The target is the SCP2 sterol-binding domain-containing protein from Archaeoglobus.

Target sequence: MQVEYSRDELGFATILGKILEEKLRDGKKEEIARRINGSVTVECRDLKMSATITFKGDRVVVENGSGGKYLISADLQTLNGLTFGKIGLLGTVKLVIKGRLKIKGMTFAMKFRKLLG

Starting antibody Fv, numbered sequentially along each chain: VH: EVQLVESGGGLVQPGGSLRLSCAASGFTSSYDWIHWVRQSPGKGLEWVARIDLSDGITRYADSVKGRFTISADTSKNTAYLQMNSLRAEDTAIYYCSRQDLLQLIGAAYWGQGTLVTVSS VL: DIQMTQSPILLSASVGDRVTITCRASQDKKFVVAWYQQRTNGSPRLLIYSDSKLASGVPSRFSGSRSGTDFTLTISSLQPEDIADYYCQQYFSSPATFGAGTKVEIK

Predicted complex (target, then binder):
């Protein structure tokens, strides 16, 4: 699956694009991504950065900025934990309850978590 | 902790060539960017080149394009800067630095530098 | 390319003084700034990354902040070991560009 992002800027989109590009080498994760519809903004609160991931079926586009239909917002430490598979479903719920993780679009977020986990 | 050691600097005549090495020890990542940055006498820091270890893509400052080549050998945990057609204005201390993209950290590790002198 | 205009070029202050170094970016893009210290005959040392995060092992008297395109490094109480050159760098856009530097010295 093709992941489109700027390779000349070290923006938040470039980092997310590289992570997604590696995750989507796994055929199971590629199939998950093909079934996702919509766009999600990932916001890193302590860095004051965001990028928006748009799922287009046969490809994924990652761009700096906000405006996605859905939202995942957290500090960098939390985002790294979610991305590298150290936080399960119960841990994710605890982060939301504690206010460390904000989600708009829970059904989308559950699918998206499987891509990262 | 990551440590970086540059080597290969020296005195060379204009038009000559040198190859710089940047050896890393400690934990490193295939998502690292490796940079070369130079500092000429009486000037500040000038970015020269980078290599993205995840995809092998390179970028160069306009001042060195076509003359310098950055590369990496991940099995040796070492990056290189091949410098050809050297000019007097390339005289500088050359630093390597290593940036971990997955942790969103800036250039966190720098070597001690290696001096390149281009003089007749 | 994003240019970083750093000021002042030279800063002379007394031990214990609060000192402030400023960089201004030529464009308001989503990028971050790092600050480096370079002592005489030394290599650059990371002080601040991601605008305001303190690097490991850096004394807490150093801090960084951002307001729009203006970035600030502050030393709350200048110490003799802080005699050095200081550089800002934007590093989310290629080419990664540095400010011209600020020399800090003790009166």

All structures and effects on binding described here are computed predictions, not laboratory measurements.

What does VH S54Q/VL F92A do to the starting design, the first template? VH Ser54 hydrogen-bonds to target Lys18. VL Phe92 rests against target Leu10, Gly11 and Met49 and shares a backbone hydrogen bond with Leu10.

Prediction: The mutant is predicted to bind more tightly and becomes the template. The longer Gln54 packs against target Lys18 and hydrogen-bonds to both its side chain and its backbone. Ala92 keeps the backbone bond, which needs no ring. Either edit could supply the gain.

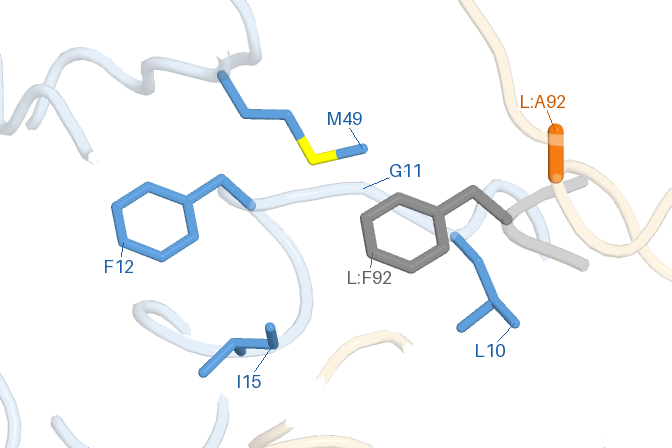
VL F92A beside target Leu10, Gly11 and Met49, with the old side chain gray, the new one orange and target residues blue. The close-ups each come from a single predicted structure, whose polar contacts are dashed; the text follows the consensus of the predictions, so the two can differ.

How does VH Q54S/Q103E/A107G fare? Gln54 holds target Lys18, Gln103 grazes target Leu47, Leu76 and Asn80, and Ala107 has no lasting contact.

Prediction: Predicted binding is weaker, so the template stays. Glu103 hydrogen-bonds to target Asn80, but Ser54 keeps only the side-chain bond to target Lys18, and VH Leu102 leaves target Ile19. The lost packing may outweigh the new bond.

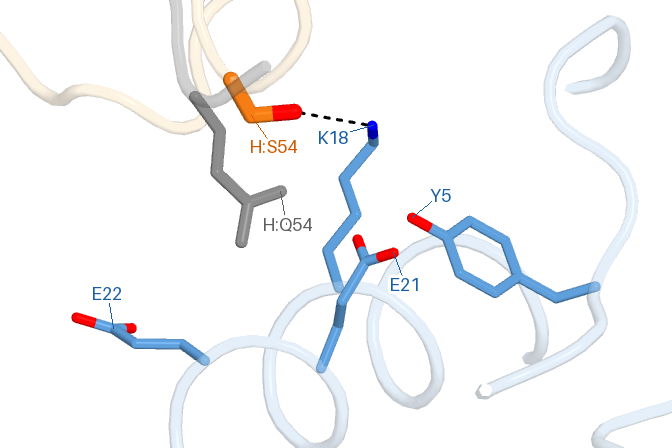
VH Q54S near target Lys18, Glu21 and Glu22.

What follows from VH Q54S/Q103T/VL A92F? Gln54 holds target Lys18, Gln103 skims target Leu47, Leu76 and Asn80, and Ala92 bonds to the backbone of target Leu10.

Prediction: This mutant is far inferior by the score. Phe92 covers target Glu9, Leu10 and Gly11, Thr103 brushes target Leu76, and Ser54 again loosens the hold on target Lys18. Undoing both earlier edits is the likely cost.

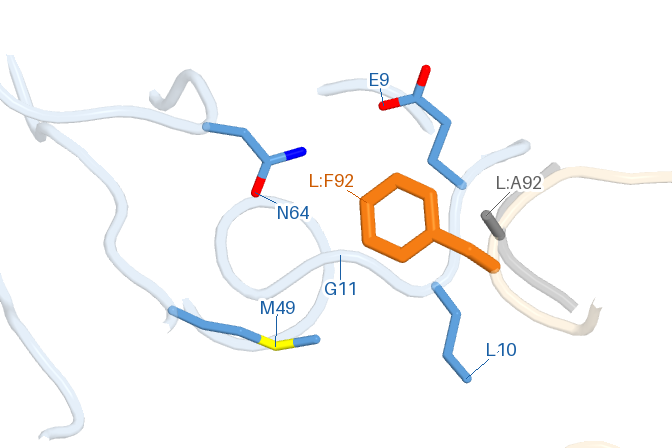
VL A92F beside target Glu9, Leu10 and Gly11.

How does VH Y31F/I57R/VL V32L compare? Tyr31 lies against target Lys18, Ile19 and Phe84, while Ile57 just reaches target Arg7 and Val32 just reaches target Met49.

Prediction: Predicted binding is stronger, and all three edits enter the template. Phe31 adds target Glu22 to its contacts, Arg57 lies along target Arg7 despite their like charges, and Leu32 meets target Leu10 and Met49. Fuller packing plausibly explains the gain, though no edit is isolated.

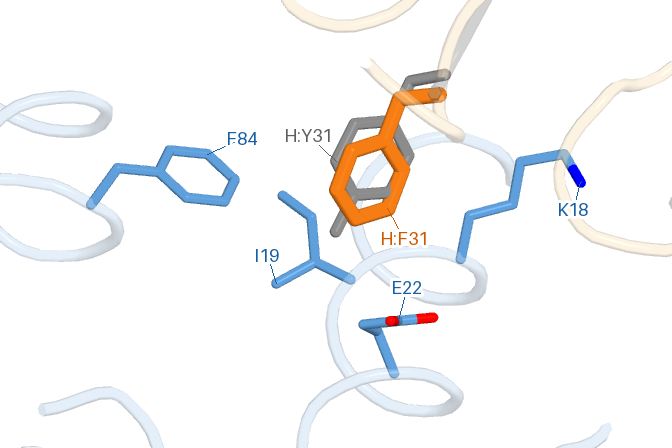
VH Y31F among target Lys18, Ile19, Glu22 and Phe84.

What about VH S30Y/F31N/VL L32W? Ser30 grazes target Glu22, Phe31 covers target Lys18, Ile19, Glu22 and Phe84, and Leu32 contacts target Leu10 and Met49.

Prediction: The mutant is predicted to bind far more weakly. It cannot be placed reliably on the target, so its contacts are unknown. Removing a well-packed ring while adding bulk elsewhere may spoil the fit.

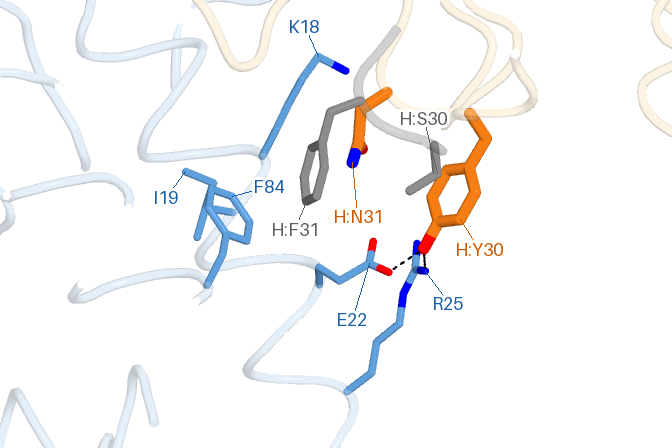
VH S30Y/F31N near target Ile19, Glu22, Arg25 and Phe84.

What is the effect of VH S30L/L101F/VL S50A? Ser30 brushes target Glu22, Leu101 sits against target Leu10 and Lys18, and Ser50 brushes target Leu47.

Prediction: It is inferior by the score. Leu30 packs against target Glu22, Phe101 adds target Thr14 and Ile15, and Ala50 remains marginal. However, VH Phe31 loses target Phe84 and VL Leu32 loses target Leu10, suggesting that the added bulk displaces other contacts.

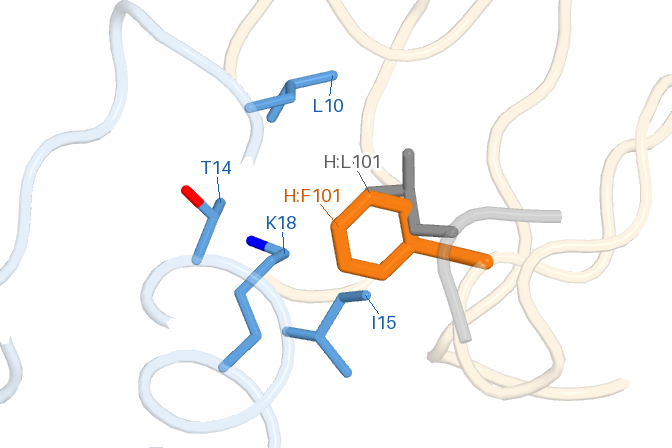
VH L101F among target Leu10, Thr14, Ile15 and Lys18.

How does VH D52N/L101A/VL S50L turn out? Asp52 forms a salt bridge with target Lys18, Leu101 contacts target Leu10 and Lys18, and Ser50 skims target Leu47.

Prediction: Predicted binding is far weaker, and no dependable model of the complex emerges. Neutral asparagine cannot form a salt bridge and alanine lacks leucine's reach, so target Lys18 may lose two supports at once.

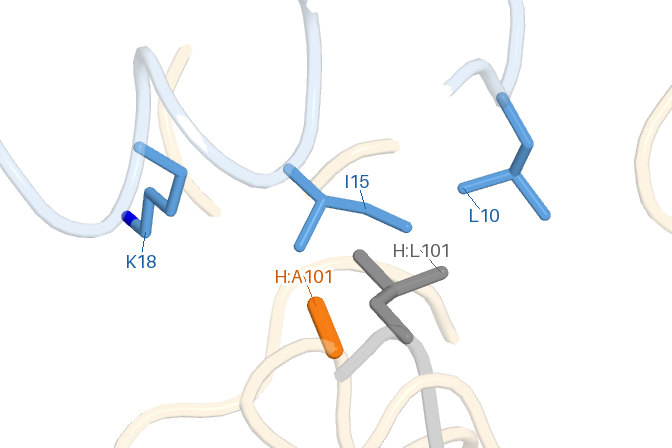
VH L101A near target Leu10, Ile15 and Lys18.

What happens with VH D55E/L101F/VL L32F? Asp55 pairs with target Arg7 and Lys18, Leu101 touches target Leu10 and Lys18, and Leu32 touches target Leu10 and Met49.

Prediction: The mutant is far inferior by the score. Glu55 keeps the salt bridges but approaches the negative target Glu21. Phe101 again adds target Thr14 and Ile15, and Phe32 retains leucine's partners. Crowding seems likely, since VH Phe31 loses target Phe84, VH Leu104 loses target Met49, and VH Gln54 loses its bond to the side chain of target Lys18.

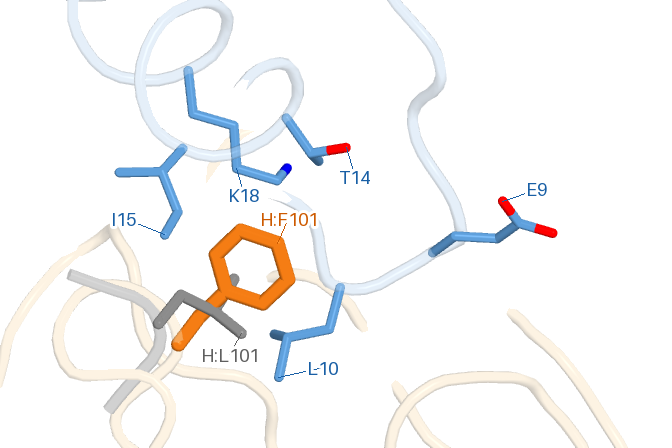
VH L101F beside target Glu9, Leu10, Thr14, Ile15 and Lys18.

Where does VH W33Y/Q103T/I105G lead? In this template Trp33 packs against target Leu10 and Gln103 against target Leu76, while Ile105 has no stable partner.

Prediction: The mutant is superior by the score and becomes the template. Tyr33 and Thr103 only graze those same residues, and Gly105 has no stable partner either. The contacts do not explain the gain.

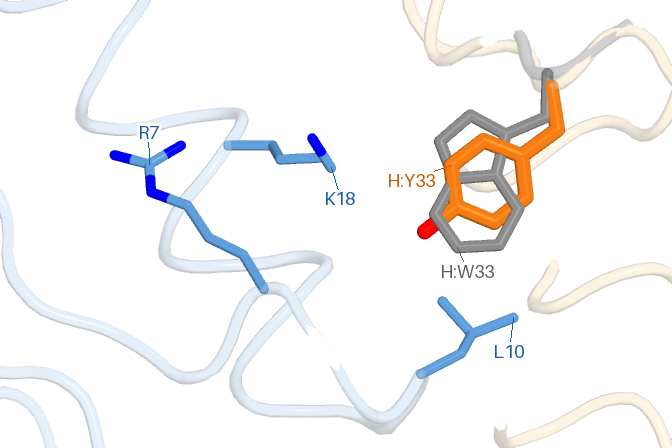
VH W33Y near target Arg7, Leu10 and Lys18.

What does VH R50Q/L102T/VL S50F do? VH Arg50 brushes target Arg7, Leu102 rests on target Ile19 and Phe84, and VL Ser50 skims target Leu47 and Met49.

Prediction: It is predicted to bind far more weakly. VL Phe50 packs against target Leu47 and Met49, but VH Gln50 has no regular contact and Thr102 keeps only target Phe84. A short, polar threonine probably suits that hydrophobic patch poorly.

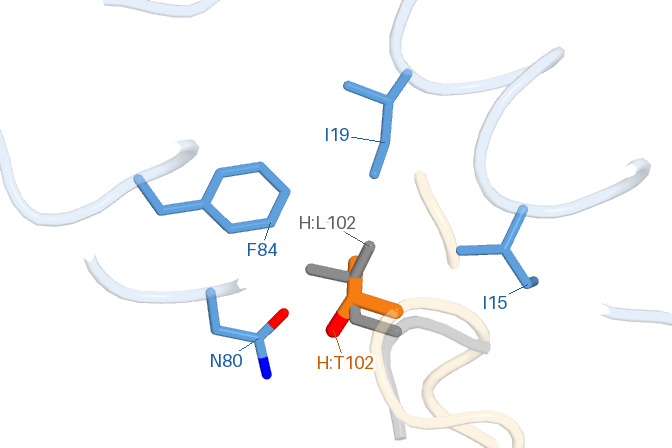
VH L102T near target Ile19, Asn80 and Phe84.

How does VH D55S/L101F/VL K30H fare? Asp55 bridges target Arg7 and Lys18 close to Glu21, Leu101 contacts target Leu10 and Lys18, and Lys30 has no lasting contact.

Prediction: Predicted binding is much weaker. Neither Ser55 nor His30 engages the target. Phe101 adds target Thr14 and Ile15, while VH Leu104 and VL Tyr91 lose target Leu10. VH Tyr33 gains that leucine, and VH Arg50 and VL Ser94 bond to target Asp8, but these apparently cannot replace the lost salt bridges and packing.

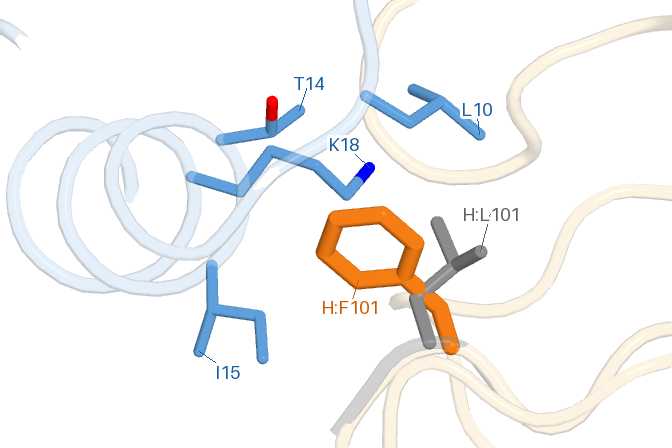
VH L101F with target Leu10, Thr14, Ile15 and Lys18.

What comes of VH Y33T/R57T/VL S94N? Tyr33 grazes target Leu10, Arg57 lies along target Arg7, and Ser94 grazes target Asp8.

Prediction: The mutant is far inferior by the score, and its placement is too uncertain to assign contacts. Two shortened VH side chains may leave gaps, but the cause is unresolved.

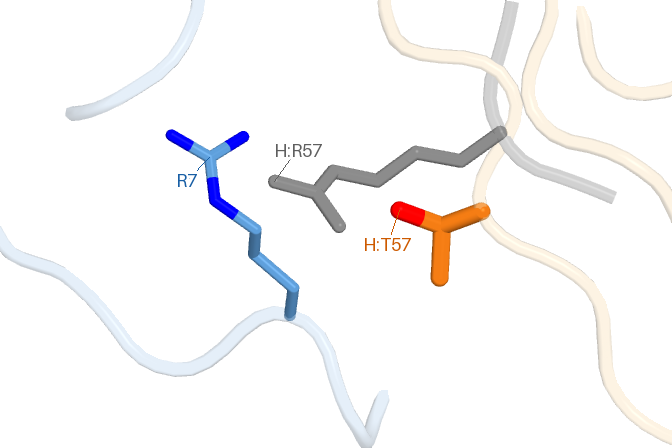
VH R57T beside target Arg7.

What about VH R59H/L102N/VL A92M? Arg59 forms a salt bridge with target Asp8, Leu102 covers target Ile19 and Phe84, and Ala92 bonds to the backbone of target Leu10.

Prediction: It is predicted to bind much more weakly. His59 merely rests on target Asp8, Asn102 only brushes target Asn80, and Met92 trades the backbone bond for packing against target Leu10 and Gly11. Neighboring contacts also shift. Each edit removes an interaction, so all three may contribute.

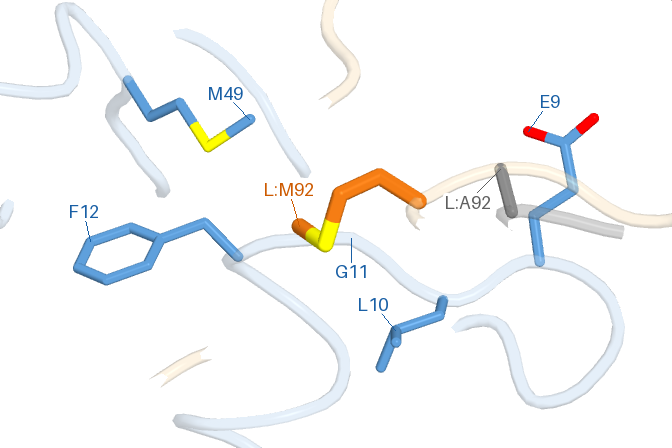
VL A92M near target Leu10, Gly11 and Met49.

How does VH T103M/VL A92Y compare? Thr103 skims target Leu76, and Ala92 makes its backbone bond with target Leu10.

Prediction: Predicted binding is weaker. Met103 packs against target Leu76, and Tyr92 keeps the backbone bond, covers target Glu9 and Leu10, and hydrogen-bonds to Glu9. VH Leu104 loses target Gly11, hinting at crowding, but the contacts offer no clear explanation.

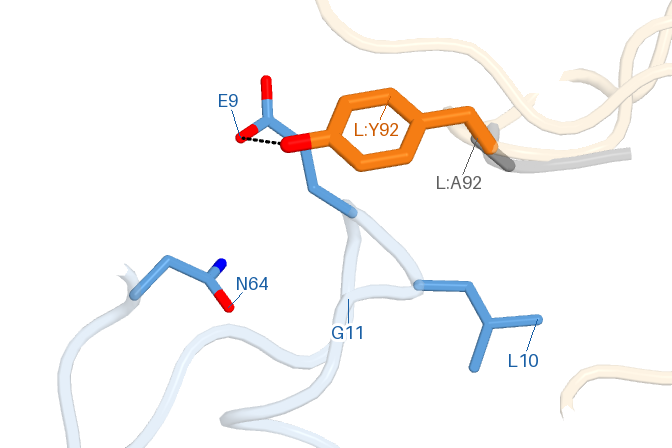
VL A92Y beside target Glu9, Leu10 and Gly11.

What is the effect of VH L104I/VL D51N? Leu104 nestles among target Leu10, Gly11, Ile15, Leu47 and Met49, while Asp51 has no stable partner.

Prediction: Predicted binding is about unchanged, and the template stays. Ile104 contacts target Phe12, Ile15 and Leu47, and Asn51 remains unengaged. The site seems to accept either aliphatic side chain of this size.

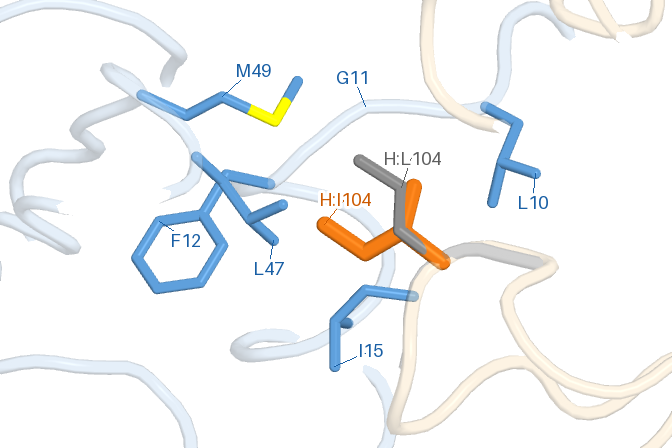
VH L104I among target Leu10, Phe12, Ile15 and Leu47.

What happens with VH R57Y/L104F/VL A92S? Arg57 lies along target Arg7, Leu104 sits among target Leu10, Gly11, Ile15, Leu47 and Met49, and Ala92 bonds to target Leu10.

Prediction: The mutant is far inferior by the score. Tyr57 keeps target Arg7 and hydrogen-bonds to target Asp8, while Ser92 keeps its bond and packs against target Leu10. Phe104 gains target Phe12 but leaves Leu10 and Gly11. The ring may be too large, though the contacts do not account for so steep a drop.

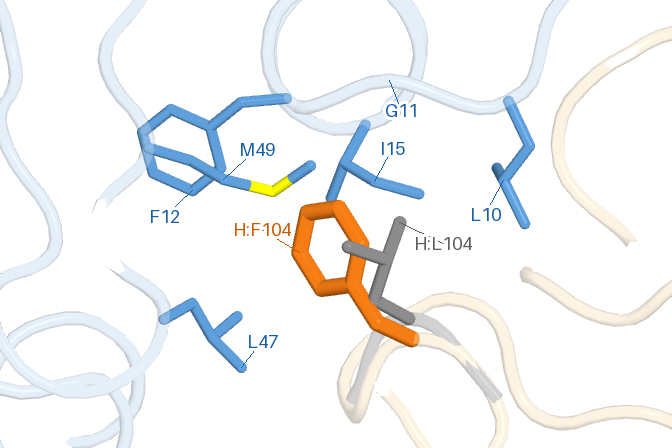
VH L104F among target Phe12, Ile15, Leu47 and Met49.

The best design carries VH Y31F/W33Y/S54Q/I57R/Q103T/I105G and VL V32L/F92A. It is predicted to bind far more tightly than the start, with moderate confidence in the modelled interface.

Final sequence: VH: EVQLVESGGGLVQPGGSLRLSCAASGFTSSFDYIHWVRQSPGKGLEWVARIDLQDGRTRYADSVKGRFTISADTSKNTAYLQMNSLRAEDTAIYYCSRQDLLTLGGAAYWGQGTLVTVSS VL: DIQMTQSPILLSASVGDRVTITCRASQDKKFLVAWYQQRTNGSPRLLIYSDSKLASGVPSRFSGSRSGTDFTLTISSLQPEDIADYYCQQYASSPATFGAGTKVEIK

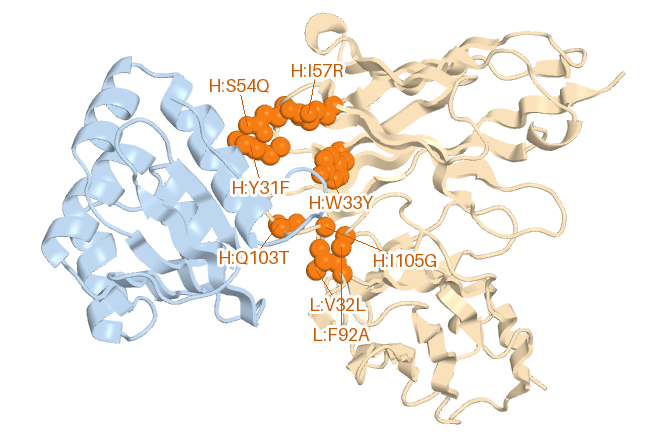
The final complex, with the target pale blue, the binder pale orange and side chains that differ from the start as orange spheres.

Every mutant combines edits, so preferences at single positions are inferences. On the target's charged surface, the predictions favor VH Asp52 and Asp55 around target Lys18, with Asp55 also reaching target Arg7. They favor VH Gln54 hydrogen-bonding to that lysine, VH Arg57 lying along target Arg7, and VH Arg59 paired with target Asp8. VL Lys53 pairs with target Asp46 but is never varied.

On the hydrophobic surface, they favor VH Phe31 and Leu102 over target Ile19 and Phe84, leucines at VH 101 and VL 32 against target Leu10, and leucine or isoleucine at VH 104 by target Ile15 and Leu47. A small alanine suits VL 92, where the backbone makes the bond. They disfavor removing the salt bridges, putting polar residues at VH 31 or 102, and placing aromatic rings at VH 101, VH 104, VL 32 or VL 92, where added contacts often come with losses elsewhere.